# Editing a minibinder against a fungal Kp4 domain-containing protein

The starting design is a helical minibinder of 93 residues, modelled against a fungal killer toxin Kp4 domain-containing protein. Every structure and binding outcome here comes from computation, not experiment.

Starting design: GLKSLSKKDLEKFFGGPNNKVLKALVEIAQKAVKENGNAEEALKAIKAGMQKYFDEDLKKDPEVKSEKERRARVKNAVENYGIHLDPFLKAAQ

Target: MKTTLLLATAFLSGLGAAEVPAEKDVLRNCTPKLLYCGQVLLRIGNYFNQINDALRASGQPTDQGHINNGLFYCTGGSNGEIKFQTYCGGGCVDGGGGNSDHC

Modelled complex:
Amino acid sequence: MKTTLLLATAFLSGLGAAEVPAEKDVLRNCTPKLLYCGQVLLRIGNYFNQINDALRASGQPTDQGHINNGLFYCTGGSNGEIKFQTYCGGGCVDGGGGNSDHC
Amino acid sequence: GLKSLSKKDLEKFFGGPNNKVLKALVEIAQKAVKENGNAEEALKAIKAGMQKYFDEDLKKDPEVKSEKERRARVKNAVENYGIHLDPFLKAAQ
Repeated sequence: MKTTLLLATAFLSGLGAAEVPAEKDVLRNCTPKLLYCGQVLLRIGNYFNQINDALRASGQPTDQGHINNGLFYCTGGSNGEIKFQTYCGGGCVDGGGGNSDHC
Repeated sequence: GLKSLSKKDLEKFFGGPNNKVLKALVEIAQKAVKENGNAEEALKAIKAGMQKYFDEDLKKDPEVKSEKERRARVKNAVENYGIHLDPFLKAAQ
């Protein structure tokens, strides 16, 4: 009887490889634990791909309005890692330097 | 055509004039679509306006530490805000 060994090895190679596909250098890391409007992130660095990825991961549209008015949490990674928090349908407000942004 | 795009159409595209940056981008786009009858020229005019806007805005930013960083952020901002403009303008043309 032949046993198929495809399961664990292929998954480990595909899932976690030590290599994440390269994202552009964000130029400037966001401040950990703060919330950012997407339009603020676009101004401070190369966040377009990360914003789109965060929106997609949360099942959100990726049109310019969602990009600009999404509210994102800076997770404290070394290259601008963010998570989608919410979409600000009434507009996302820059909270100023050192403060979280908000809807 | 492009010249029929209203201020409200542009506000919807950018997500509203709810802050000074988005308000400025709407105004830049509104001028460009009034002055240019085709998508390619309107996009070029919008990108030029955004370049000027972010050049001036980022000179005032105390957290920008070098001219090299400032130019890189201006380039990236124009590219980032410009990505969806091309298909939007072509569809309205």

The binder's fourth helix lays N80, Y81, I83 and H84 across a target surface that includes L42, F48 and Q64. The end of its first helix and the following loop meet target Q64, N68 and N69, while its acidic D57, D61 and E63 pair with target arginines.

## 1. Y81L

Q: What happens when Y81L puts leucine in the binder's fourth helix?

A: It is predicted to impair binding severely. Y81 rests against target Q39, L42 and N68 and hydrogen-bonds to the Q39 backbone, whereas the mutant cannot be placed reliably. Leucine probably lacks both the reach and the hydroxyl this site needs.

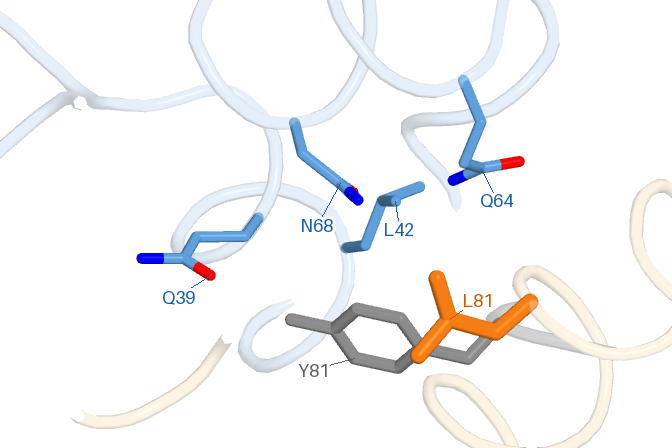
Y81L beside target Q39, L42, Q64 and N68, with the old side chain gray, the new one orange and target residues blue. Dashes in these pictures mark polar contacts in a single prediction; a bond that most other predictions lack is treated as absent in the text.

## 2. L22F

Q: How does L22F, in the second helix, fare?

A: Predicted binding is sharply impaired. The parent's leucine leans on target N68, but no dependable arrangement emerges with phenylalanine, whose rigid ring may crowd the site.

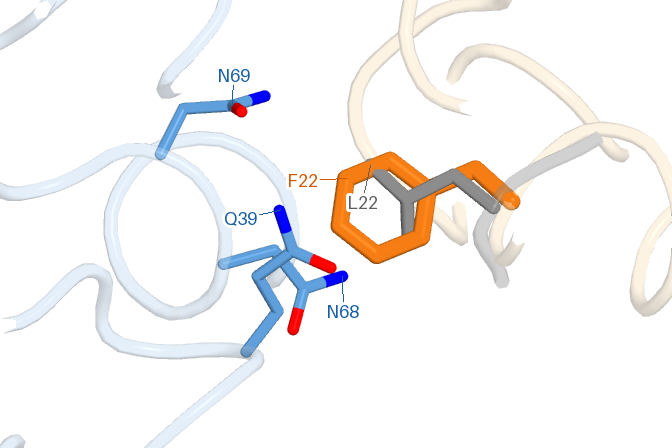
L22F with target Q39, N68 and N69.

## 3. E63K

Q: What does reversing a loop charge with E63K do?

A: The reversal is predicted to impair binding greatly. E63 forms a salt bridge with target R28, and the mutant's placement is uncertain. Lysine would likely turn that attraction into repulsion.

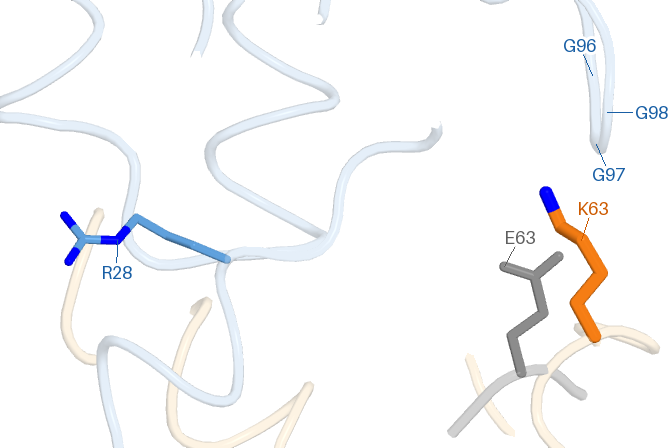
E63K near target R28 and G97.

## 4. G15S

Q: What follows from G15S, just after the first helix?

A: Serine is predicted to impair binding. The G15 backbone hydrogen-bonds to target N69, while the mutant yields no convincing complex. Glycine may allow a turn that serine adopts less readily.

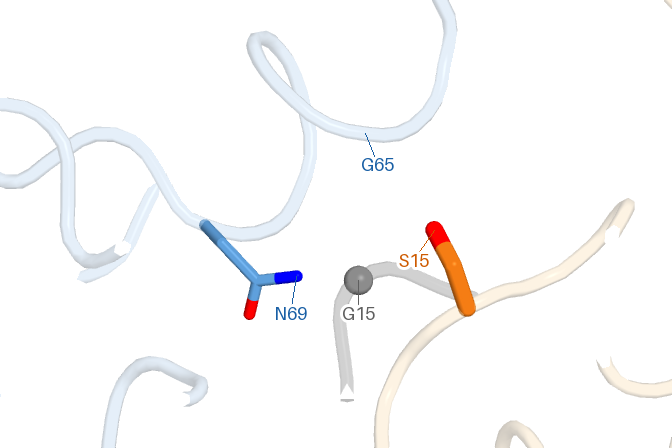
G15S alongside target G65 and N69.

## 5. N18A

Q: What if N18A shortens a side chain in that loop?

A: This is expected to impair binding. N18 touches target G91 and hydrogen-bonds to the backbone of target C92. Alanine's methyl group cannot make such a bond, which may explain why the mutant has no clear position on the target.

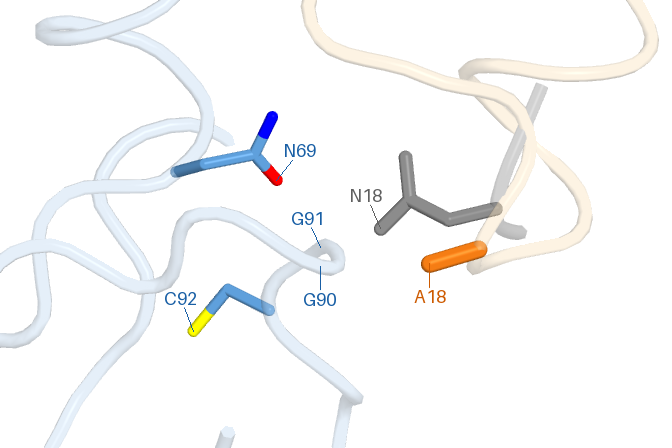
N18A near target N69, G91 and C92.

## 6. N80L

Q: How does the nonpolar swap N80L affect the fourth helix's interface?

A: It is predicted to impair binding. N80 sits against target L42 and F48, yet despite those hydrophobic neighbours, the leucine mutant docks unreliably. The amide's polarity or shape may matter.

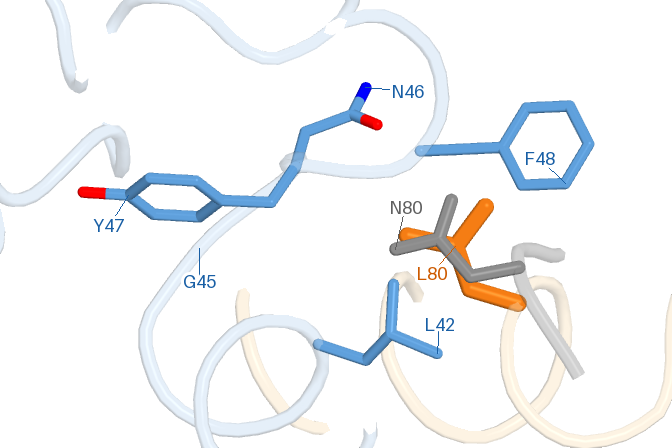
N80L among target L42, N46 and F48.

## 7. N18W

Q: What does a large ring do in N18W?

A: Tryptophan impairs predicted binding, and the parent's contacts with target G91 and C92 give way to an ill-defined complex. Since smaller and larger replacements both lose, this parent seems to prefer asparagine's compact polar group.

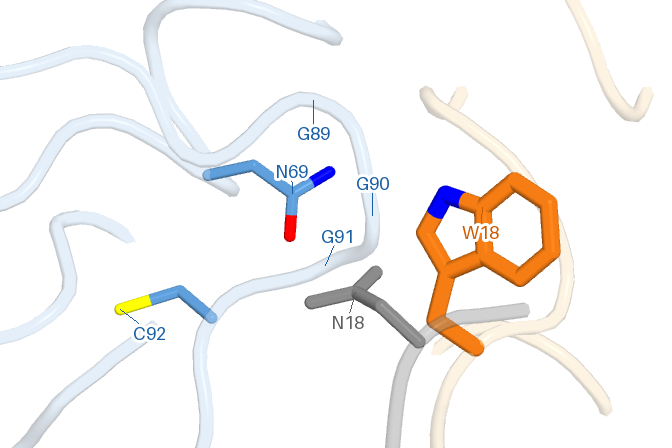
N18W beside target N69, G91 and C92.

## 8. F14S

Q: What comes of F14S in the first helix?

A: The prediction is impaired binding. F14 hydrogen-bonds to target N68 through its backbone, which serine could also do, yet the mutant finds no settled placement. The ring may help hold that backbone in position.

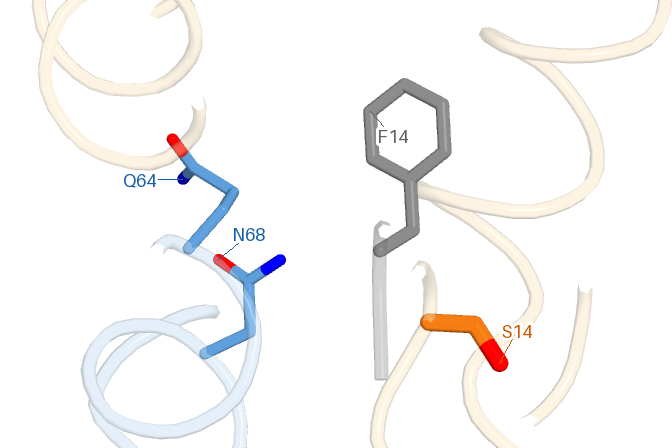
F14S laid onto the parent's pose, with target Q64 and N68.

## 9. H84Q

Q: How does H84Q, in the fourth helix, compare with the parent?

A: It is predicted to improve binding greatly, and the mutant becomes the parent. Histidine touches target D63 and Q64 and hydrogen-bonds to the T62 backbone. Glutamine keeps the T62 bond and D63 contact, adds a bond to the Q64 backbone and reaches target F48, suggesting that a flexible side chain fits better than the ring.

Elsewhere, binder F54, N76 and Y81 gain contacts with target R43, L27 and Q64, respectively. Losses include the bond from binder N18 to target C92 and the contact of binder L58 with target R43.

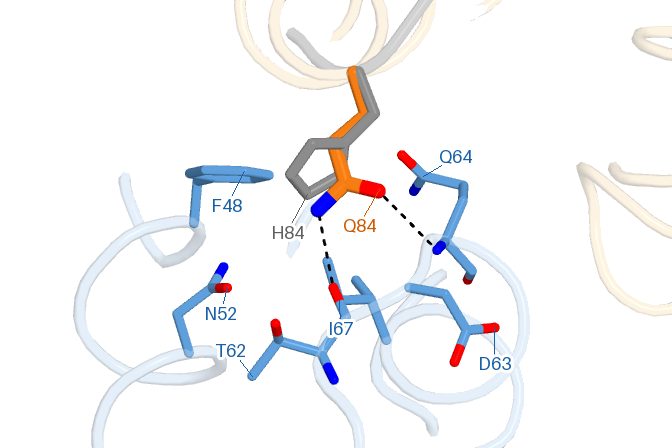
H84Q with target F48, T62, D63 and Q64, the old binder laid onto the new pose.

## 10. F13D

Q: What happens when F13D adds a charge to the first helix?

A: Binding is predicted to be heavily impaired. F13 lies against target Q64 and shares a backbone hydrogen bond with target G65, while the mutant gives no trustworthy complex. Aspartate likely offers too little packing surface and is costly to bury.

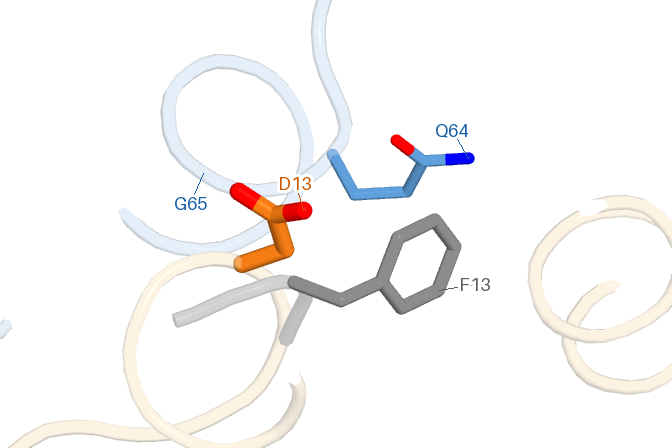
F13D next to target Q64 and G65.

## 11. D61T

Q: What is the effect of the loop edit D61T?

A: It is predicted to impair binding. D61 has no steady target contact in this parent, and neither does threonine. Binder N76 loses a hydrogen bond to the target L42 backbone, but the local contacts do not explain the result.

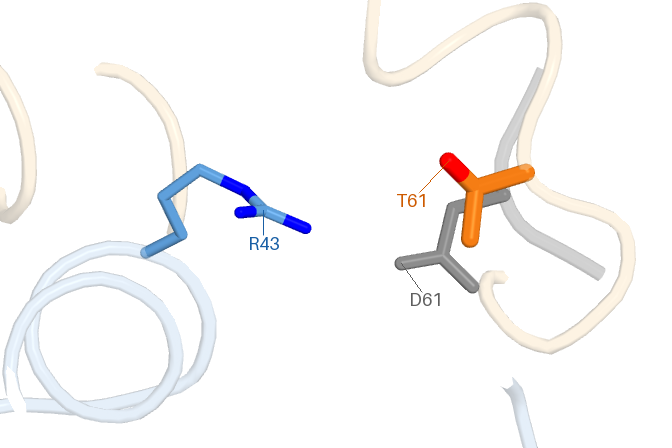
D61T with target R43.

## 12. F14S

Q: How does F14S behave now that the parent carries H84Q?

A: Here it is predicted to impair binding severely. F14 still makes its backbone bond to target N68, and the mutant again cannot be positioned with confidence. H84Q apparently does not make this ring dispensable.

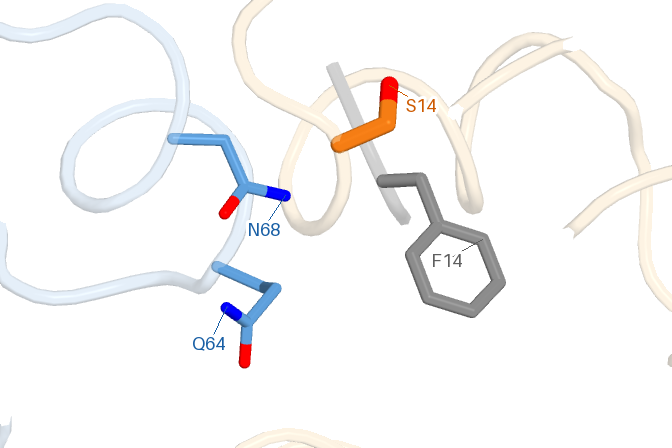
F14S overlaid on the parent's pose, near target Q64 and N68.

## 13. I83L

Q: What does moving a side-chain branch with I83L do?

A: This fourth-helix edit is predicted to impair binding greatly. Both isomers contact target F48, but binder Y81 loses a hydrogen bond to target N68. The different branching may shift how the helix sits.

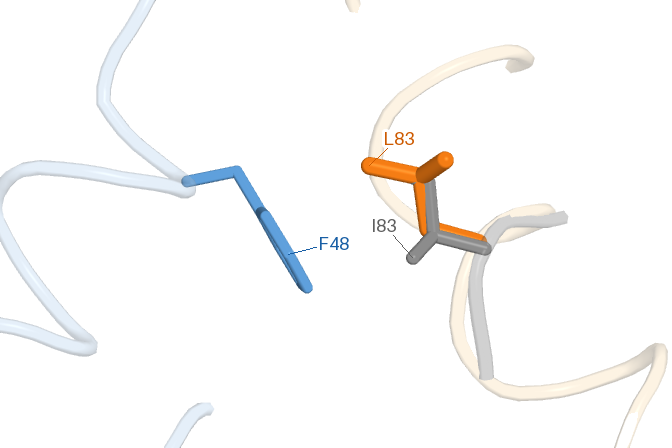
I83L beside target F48.

## 14. V21M

Q: What if V21M lengthens a side chain in the second helix?

A: Predicted binding improves, and the edit is carried forward. Valine only grazes target Q39 and R43, whereas methionine settles against both, plausibly filling a gap. Binder N18 and N19 gain hydrogen bonds to target N69 and Q39, respectively, while binder L22 loses contact with target N68.

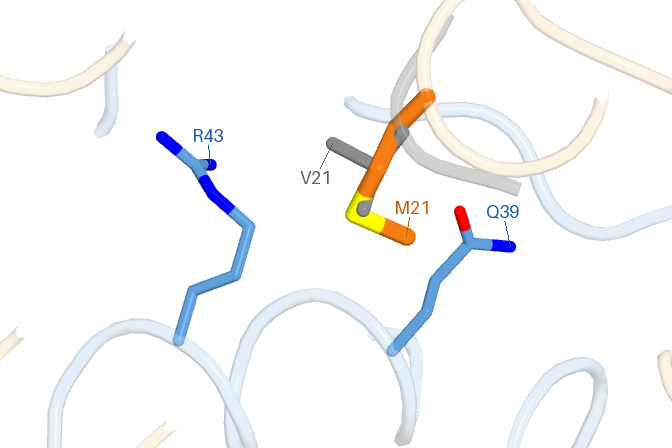
V21M with target Q39 and R43.

## 15. A77L

Q: How does A77L, in the fourth helix, turn out?

A: Leucine is predicted to improve binding, making this mutant the parent. Alanine scarcely reaches target L42 and R43. Leucine packs against both, probably covering nonpolar surface that includes the arginine's carbon chain. Binder N80 also gains a hydrogen bond to target N46, while binder N18 lets go of target N69 and G91.

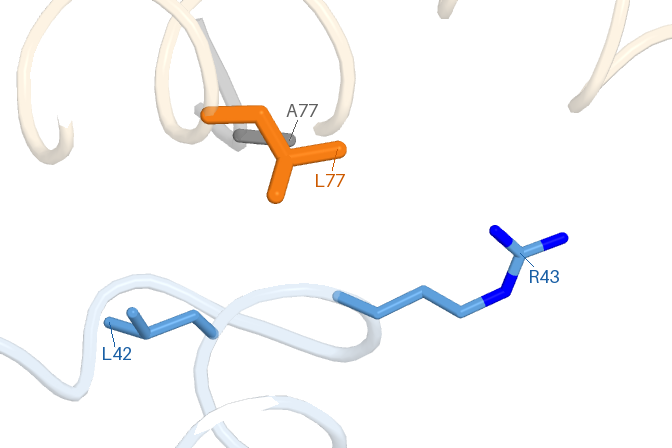
A77L next to target L42 and R43.

## 16. Q84L

Q: What results from exchanging an amide for a hydrocarbon in Q84L?

A: Predicted binding is essentially unchanged, and the parent keeps glutamine. Leucine gives up the hydrogen bonds to the target T62 and Q64 backbones but nestles against F48, D63 and Q64, so packing may compensate. Both residues reach target F48, a contact histidine lacks.

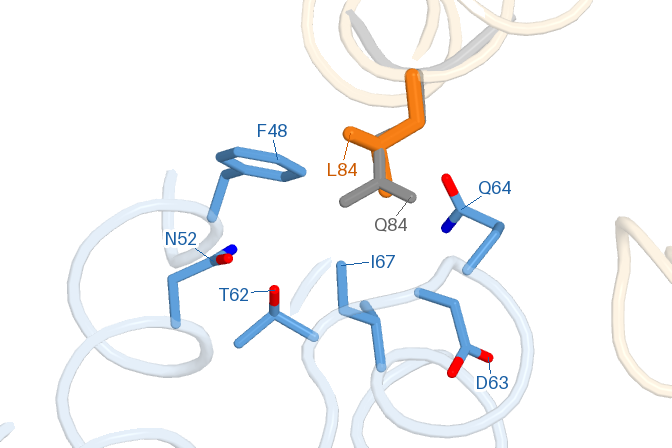
Q84L among target F48, T62, D63 and Q64.

## 17. N80F

Q: What does an aromatic ring do in N80F?

A: It is predicted to impair binding. N80 hydrogen-bonds to target N46 and touches F48. Phenylalanine contacts target L42, N46 and F48 without that bond, while binder N76 and Y81 lose their respective contacts with N46 and L42. Together with N80L, this suggests a preference for a small polar residue.

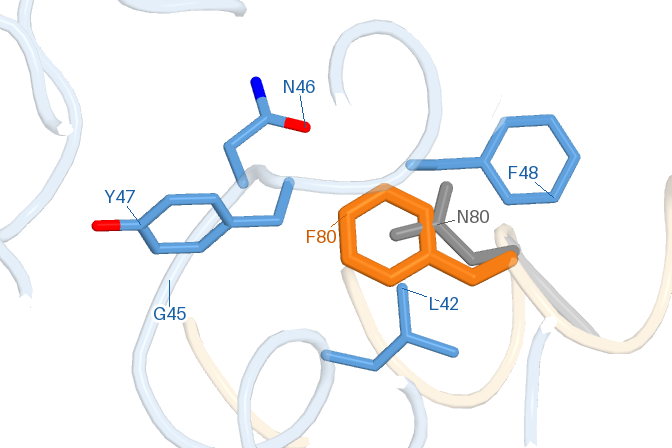
N80F with target L42, N46 and F48, the old binder laid onto the new pose.

## The final design

The best design carries H84Q, V21M and A77L. It is predicted to bind far better than the starting design, and its interface is modelled with confidence.

Final design: GLKSLSKKDLEKFFGGPNNKMLKALVEIAQKAVKENGNAEEALKAIKAGMQKYFDEDLKKDPEVKSEKERRARVKNLVENYGIQLDPFLKAAQ

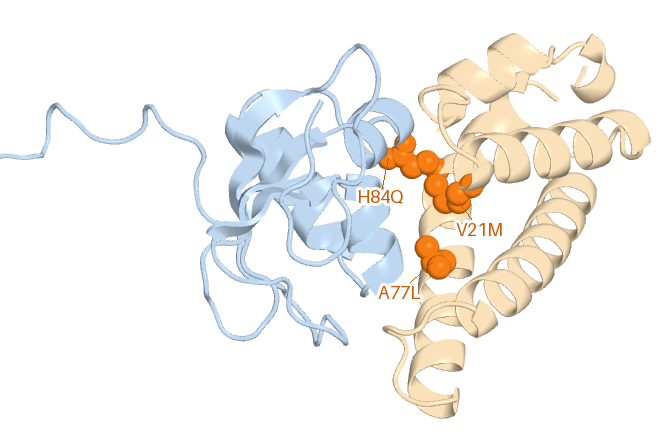
The whole final complex, with the target pale blue, the binder pale orange and side chains that differ from the start as orange spheres.

## What this target wants from a binder

The predictions favor a closely fitted fourth helix across target L42, R43 and F48. On the binder, this means leucine at 77, a small amide at 80, tyrosine at 81 and isoleucine at 83. Position 84 accepts glutamine or leucine, both of which reach target F48.

Around that helix, they favor the binder's aromatic F13 and F14, glycine at 15 and a long nonpolar side chain at 21 against target Q39. Acidic residues complement the target's arginines: in the final model, binder D57 and D61 pair with R43, and binder E69 with R28.

The predictions argue against removing the binder's rings at 13, 14 or 81, enlarging L22 to phenylalanine, placing lysine near target R28 or making position 80 hydrophobic. Added bulk is favored where a short side chain falls just shy of the target, as at binder positions 21 and 77.